Interviewer: The target is a YceD family protein from Ramlibacter sp.: MEKPSDPRRLDIRRLAEREAVIGGELPLQDLPRLREEAPTAEPATPVVWQAWMGLEARAGGAARPTLRLEARTTLPLTCQRCLQPVAVALAVDRAFRFEADEAAAAAEDEFSDEVDVLVESRRFDLLELLEDELVMALPVVPRHDTCPAPVTLSSADPGFEQALRERENPFAALAKLKAGSGGTGL

The starting nanobody is: QVQLVESGGGSVQAGGSLRLSCAASGSTSSIPIQGWYRQAPGKQRELVAAIFSLDFTKYADFVKGRFTISRDNAKNTVYLQMNSLKPEDTAVYYCKAHKLGSNFFGEAEQYWGQGTQVTVSS

Modelled complex:
């Protein structure tokens, strides 16, 4: 029969046995948990992803499926220094190893410090994993490298805006030599 | 369809260097992963190095520190710079590409070159 066309129901072992690469370009609207983190993003915003599967030999046991997941997208987030939109590039590059059951996965994960361990499935939801990884790749504090000059509508408290910028981007003070948070009109 | 043409193989003394090239032609868009494999006589084909569309790289353990994979997107060419070659590196080296379709999900088609011989004498 035809190859599976559903990235949410993958037979990981069969794909690993042929060293398959799967992936594509998903619209953000298909990743709702990620979309909630960037509510102003266009629903059609592309998320480019690929997964490379293989088998890893194992001393004293059967070979284990592995998966290397890569993805990229760019999302508009709110800069925590100036509160204006900032385009944030996300990149995911993660390696996973699959174990036959939850007990084996828990035991192996206890000994592994750099490889995530998952439970093998014939109906693995790879898009759920992809979305988990993209959400975890979001910056804790999104910020411009250098904030754009704000429209000067503030009259009473220029120190607040400068303090906010300096807490979020210690190099923003150099950018202020020309424009400052309270200086430039449009 | 993608065609892959390897070049740069040959004979070299131990400790020497070679640079392999893999030129891709045809429908070369959407190739997220390219790599080099090798097969020595009587052994199975094994991964040497791979490079991803975001320029992440993966190397086999036996290669660490001696070989470098790189890419020139303008020429659709992937390179394998091989330094400090050992007699154990003697093998046919194959270029491989994984090509995805233009849509939201699919399995990549695999394309192989014809192989180029690398011989390292002691």
């Amino acid at each position: 029969m035809e190859k599976p066309s559903d990235p949410r129901r993958l037979d990981i072992r069969r794909l690993a046995e042929r060293e398959a690469v799967i992936g594509g370009e998903l619209p953000l609207q298909d990743l709702p948990r990620l979309r909630e983190e960037a509510p102003t993003a266009e629903p059609a915003t592309p998320v480019v992803w690929q997964a490379w599967m293989g088998l890893e030999a194992r001393a004293g046991g059967a070979a284990r499926p592995t998966l290397r997941l890569e993805a990229r997208t760019t999302l508009p987030l709110t800069c925590q220094r100036c509160l204006q939109p900032v385009a944030v590039a996300l990149a995911v590059d993660r390696a996973f190893r699959f174990e036959a059951d939850e007990a084996a996965a828990a035991a192996e994960d206890e000994f592994s410090d750099e490889v995530d361990v998952l439970v093998e499935s014939r109906r693995f939801d790879l898009l759920e994993l992809l979305e988990d990884e993209l959400v975890m790749a979001l910056p804790v504090v999104p910020r411009h490298d250098t904030c754009p000059a704000p429209v000067t509508l503030s009259s009473a408290d220029p120190g607040f805006e400068q303090a906010l910028r300096e807490r979020e981007n210690p190099f923003a003070a150099l950018a202020k030599l020309k424009a400052g948070s309270g200086g430039t009109g449009l | 369809q993608v065609q892959l043409v390897e070049s740069g193989g040959g004979s070299v003394q131990a400790g020497g260097s070679l640079r392999l090239s893999c030129a891709a032609s045809g429908s070369t868009s959407s190739i997220p992963i390219q790599g080099w494999y090798r097969q020595a006589p009587g052994k199975q084909r094994e991964l040497v190095a791979a490079i991803f569309s975001l320029d992440f790289t993966k190397y086999a353990d036996f290669v660490k520190g001696r070989f470098t994979i790189s890419r020139d997107n303008a020429k659709n060419t992937v390179y394998l710079q091989m330094n400090s070659l050992k007699p154990e590196d003697t093998a046919v080296y194959y270029c491989k590409a994984h090509k995805l379709g233009s849509n939201f999900f699919g399995e990549a088609e695999q394309y192989w070159g014809q192989g180029t011989q690398v011989t390292v004498s002691s």

Designer: All structures and binding effects here are model predictions, and experiments might show something different.

Interviewer: Numbering each chain sequentially, does F104K in the nanobody's CDR3 leave binding intact?

Designer: Yes, and it is predicted to improve it. Lysine keeps phenylalanine's packing against target L26 and P27, adding a salt bridge to target D30 and a backbone hydrogen bond to target W49. Its long, charged side chain probably suits this partly greasy, partly acidic patch. This becomes the parent sequence.

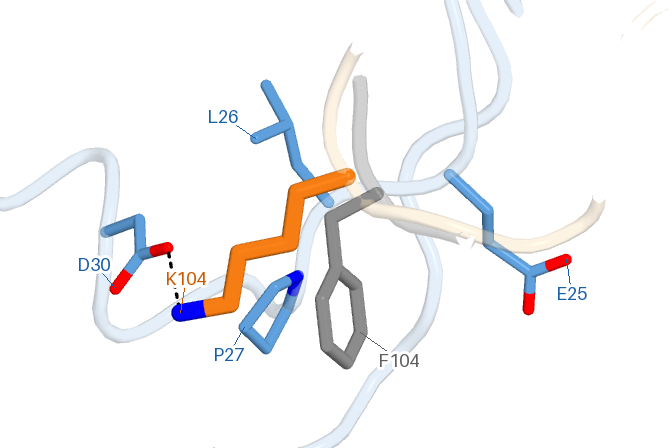
F104K, with the old side chain gray, the new one orange and target E25, L26, P27 and D30 blue. Dashes in these pictures mark polar contacts in a single prediction; a bond that most other predictions lack is treated as absent in the text.

Interviewer: What is the expected effect of P32Y, F56L, F105Y and E107L together?

Designer: They are expected to diminish binding greatly. Y32 and L56 gain contacts, but in CDR3, Y105 loses target P4, S5 and I22, and uncharged L107 gives up the salt bridge to target R18. Those losses may outweigh the gains. The parent sequence stays.

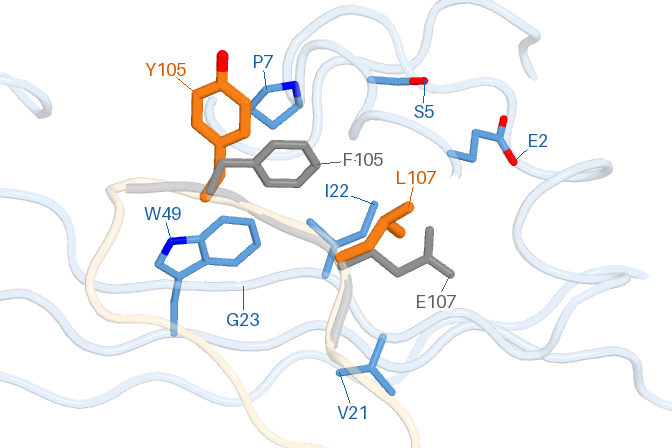
F105Y and E107L, with target S5, P7, I22 and W49.

Interviewer: Do L54E, F56W, K104R and G106E cost us anything in binding?

Designer: Yes, binding is predicted to weaken, so they are dropped. In CDR2, L54 rests against target E70 and R72, whereas E54 finds no steady contact, perhaps repelled by E70. R104 keeps the salt bridge but loses the hydrogen bond to target W49.

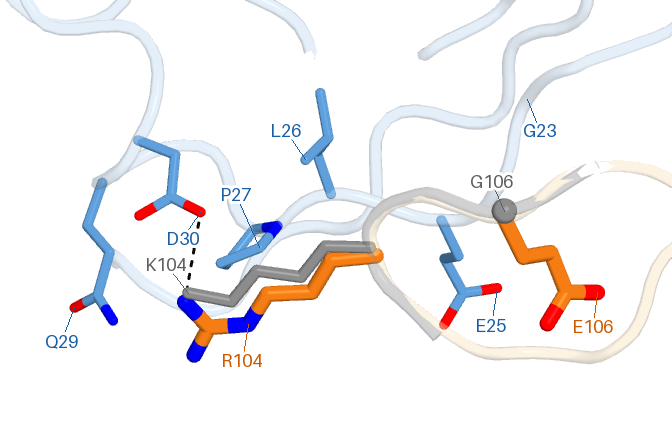
K104R and G106E, with target G23, L26, P27 and D30.

Interviewer: With F52Y, F56L and G106S, is binding tightened or loosened?

Designer: Loosened, by the look of the prediction, so the parent sequence stands. The nanobody's F52 lies against target W52, R68 and E70, but tyrosine retains only W52, and L56 scarcely reaches target R68. S106 preserves its backbone bond, so thinner CDR2 packing is the likelier cause.

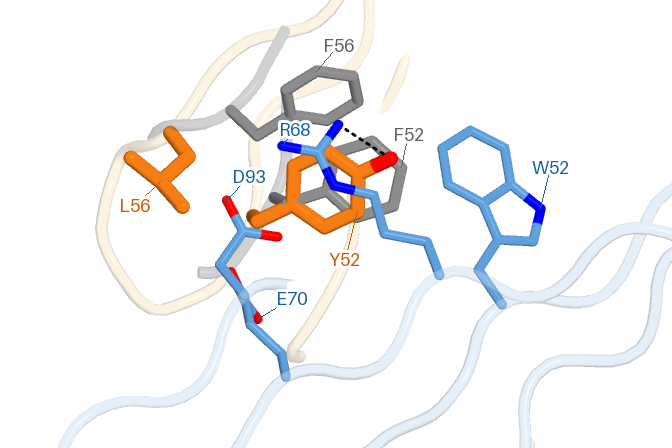
F52Y and F56L, with target W52, R68, E70 and D93.

Interviewer: Does L54F leave binding intact?

Designer: Yes, essentially untouched in the model. The ring keeps leucine's packing on target E70 and R72 and adds A71, but the backbone hydrogen bond to E70 goes, possibly an even trade. It is not adopted here.

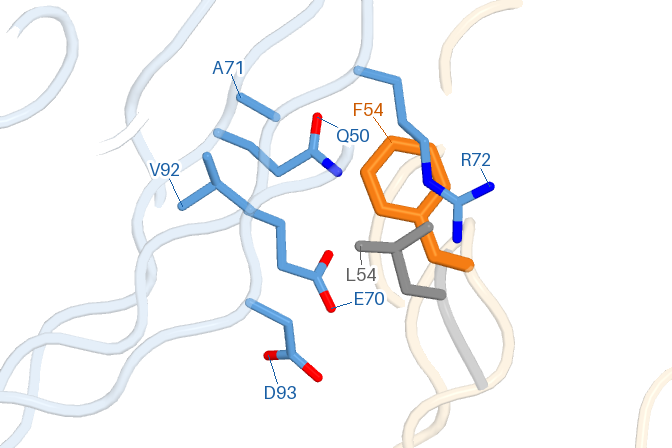
L54F, with target E70, A71 and R72.

Interviewer: What should we expect from P32A, in CDR1?

Designer: No real effect on predicted binding. Proline leans on target Q50 and the smaller alanine only grazes it, suggesting that this contact contributes little. The parent sequence is unchanged.

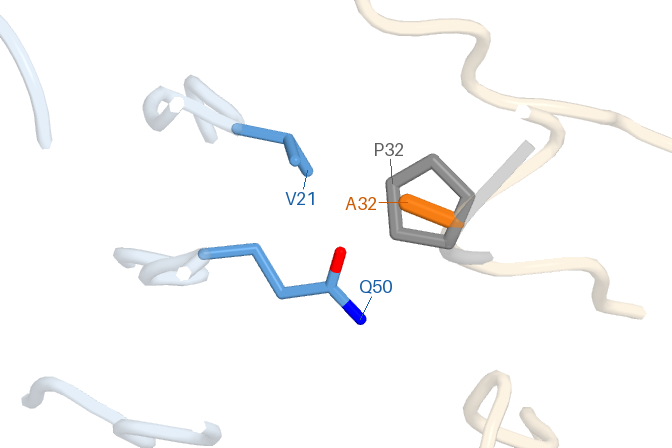
P32A, with target V21 and Q50.

Interviewer: Is there a cost to P32S, L100Y, G106L and E107R?

Designer: Yes, a large predicted loss, and they are discarded. The model cannot place this variant reliably, so there are no new contacts to read. Swapping E107 for arginine could turn attraction to target R18 into repulsion, but that mutation is not isolated.

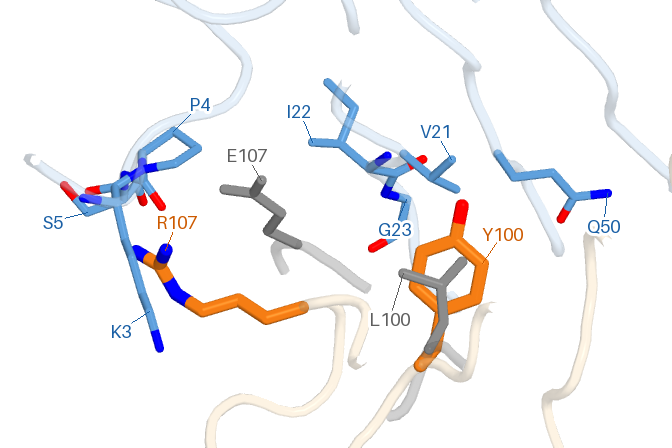
L100Y and E107R, with the variant laid onto the parent's pose beside target V21, I22 and G23.

Interviewer: Does P32L tighten or loosen binding?

Designer: It loosens it in the model, so proline stays. Leucine contacts target V21 and G23 instead of Q50, the pose shifts, and the nanobody's S53 and L54 lose their hydrogen bonds to target E70. Since alanine is tolerated, extra bulk seems a likelier problem than losing proline.

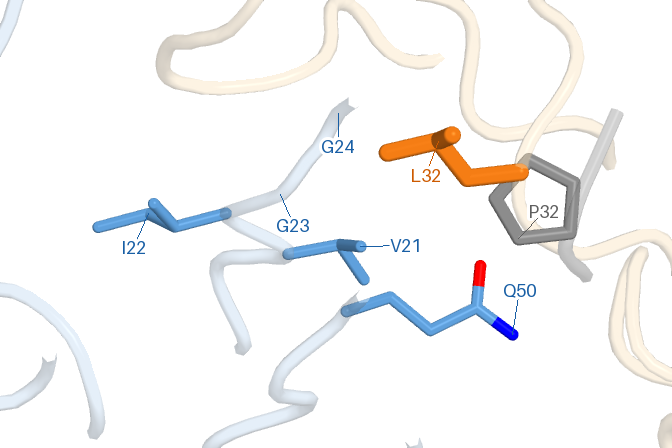
P32L, with target V21, G23 and Q50.

Interviewer: Does binding survive F52Y, H98M, L100T and F105T?

Designer: No, it is predicted to suffer badly, and no dependable pose emerges. In the parent sequence, which we keep, H98, L100 and F105 cover the target strand from V21 to G23. Small, polar threonines may cover it poorly, though the other mutations could share the blame.

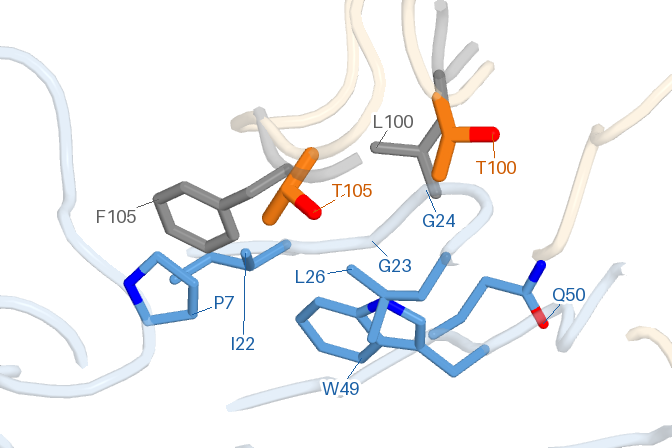
F105T and L100T, with target P7, I22, G23 and W49.

Interviewer: What is the expected effect of I33G, F52K and G106S?

Designer: Much weaker predicted binding, with the pose left uncertain, so none is kept. The nanobody's I33 and F52 both press on target W52. Glycine removes one side chain and lysine replaces the other with a charge near target R68, plausibly undoing that hydrophobic cluster.

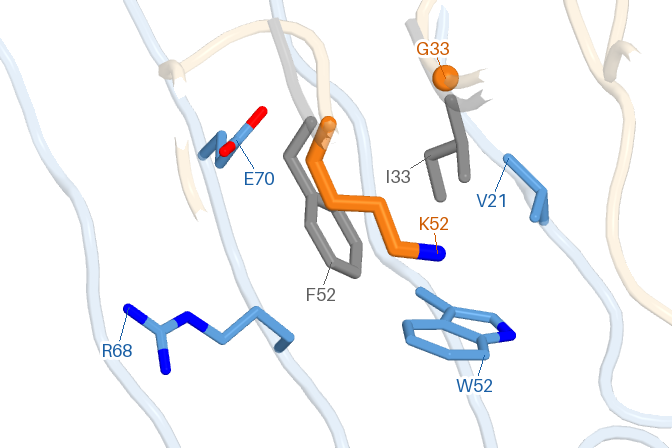
F52K and I33G, with the variant laid onto the parent's pose beside target V21, W52, R68 and E70.

Interviewer: Do I33V, F105I and G106I cost us anything?

Designer: Yes, some predicted binding is lost, and the parent sequence remains. V33 still contacts target V21 and W52, but I105 has no steady partner, while I106 takes up target S5 and P7, formerly contacted by F105. The neighboring isoleucines may rearrange the loop.

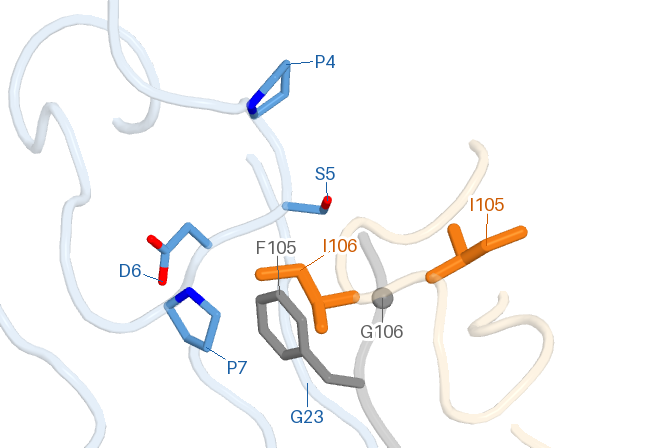
F105I and G106I, with the old binder laid onto the new pose beside target S5, P7 and G23.

Interviewer: With S53A, L54F, T57L and F105V, is binding tighter or looser?

Designer: Tighter, going by the prediction, and this becomes the parent sequence. V105 keeps target P7 and W49, giving up P4, S5 and I22 but reaching L127. The nanobody's framework Y37 gains a hydrogen bond to target E19, and K104 a backbone bond with target E25. However, A53 loses serine's hydrogen bonds, L57 has no steady contact, and L54F alone is neutral. A better-seated CDR3 is plausible, but no single mutation can take credit.

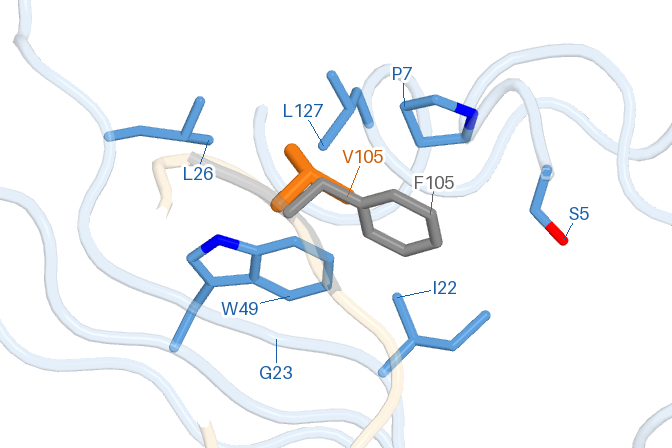
F105V, with target P7, I22, W49 and L127.

Interviewer: Do F52M, F54M, K104R and V105L leave binding intact?

Designer: No, they are predicted to impair it and are set aside. M52 keeps the ring's partners, but M54 loses target R72, L105 loses target L127, and R104 again lacks the hydrogen bond to target W49. Small losses may add up.

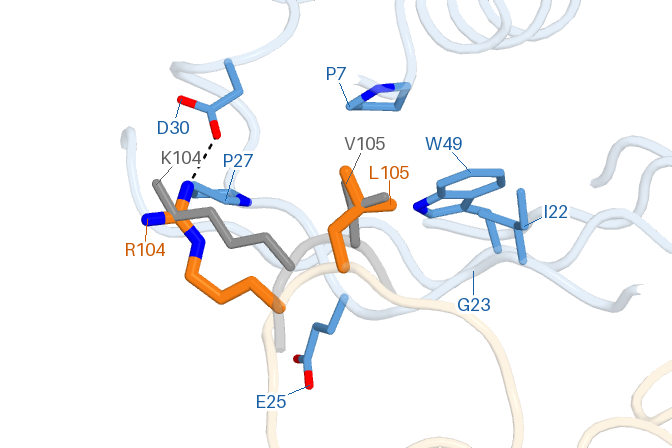
K104R and V105L, with target P7, E25, D30 and W49.

Interviewer: What effect is expected from S30N, I33V and K58E?

Designer: They are expected to enhance binding, and all enter the parent sequence. Position 58 in CDR2 still lies against target W52, but glutamate adds a salt bridge to target R68, which lysine would tend to repel. That is the likeliest explanation, though not isolated: V33 keeps isoleucine's contacts, and residue 30 has no steady contact before or after.

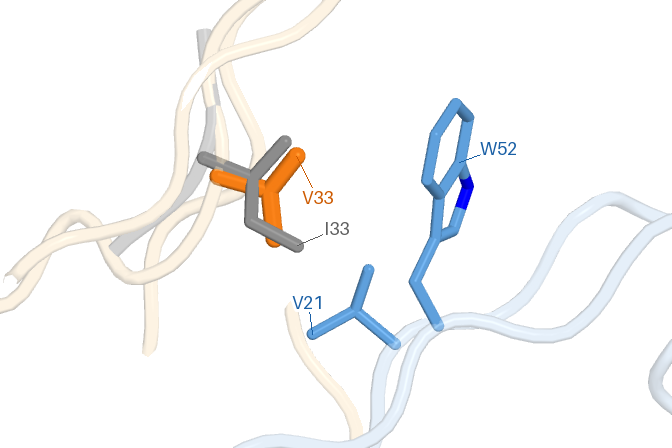
I33V, with target V21 and W52.

Interviewer: Do F56G, S102T, N103G and G106T cost any binding?

Designer: No, predicted binding holds, but they are not adopted. G56 loses the ring's packing on target R68 to E70, D93 and R94, and G103 keeps only its backbone bond to target E25. New hydrogen bonds from T106 to target G23 and from the nanobody's L57 backbone to target R68 may compensate, though the contacts do not settle it.

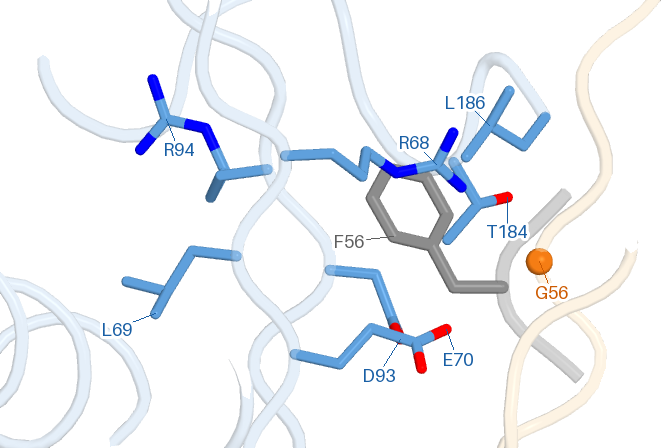
F56G, with target R68, L69, E70, D93 and R94.

Interviewer: Which design comes out best overall?

Designer: The one carrying S30N, I33V, S53A, L54F, T57L, K58E, F104K and F105V. It has a confidently modelled interface and is predicted to bind far better than the start: QVQLVESGGGSVQAGGSLRLSCAASGSTSNIPVQGWYRQAPGKQRELVAAIFAFDFLEYADFVKGRFTISRDNAKNTVYLQMNSLKPEDTAVYYCKAHKLGSNKVGEAEQYWGQGTQVTVSS

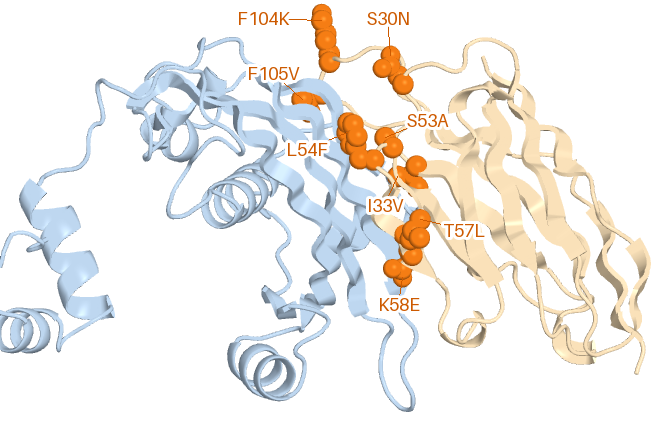
The final complex, with the target pale blue, the nanobody pale orange and side chains that differ from the start as orange spheres.

Interviewer: What does this target want from a binder?

Designer: The predictions favor hydrophobic cover for target V21 and W52, supplied by the nanobody's V33, L47, A50, F52 and H98. CDR3 pairs its backbone with the target strand through 103, 106 and 108, while V105 sits against target W49. CDR2 offers backbone hydrogen bonds to target E70, with leucine or phenylalanine at 54.

They also favor complementary charges: the nanobody's E58 facing target R68, E107 facing target R18, and K96 facing target E19. Lysine at 104 helps when introduced, although its salt bridge is not among the final design's main contacts.

The clearest thing to avoid is bulk at 32. On weaker evidence, from combined mutations, the predictions disfavor replacing F52 or E107, glycine at 33, glutamate at 54, arginine at 104 and polar side chains at 105.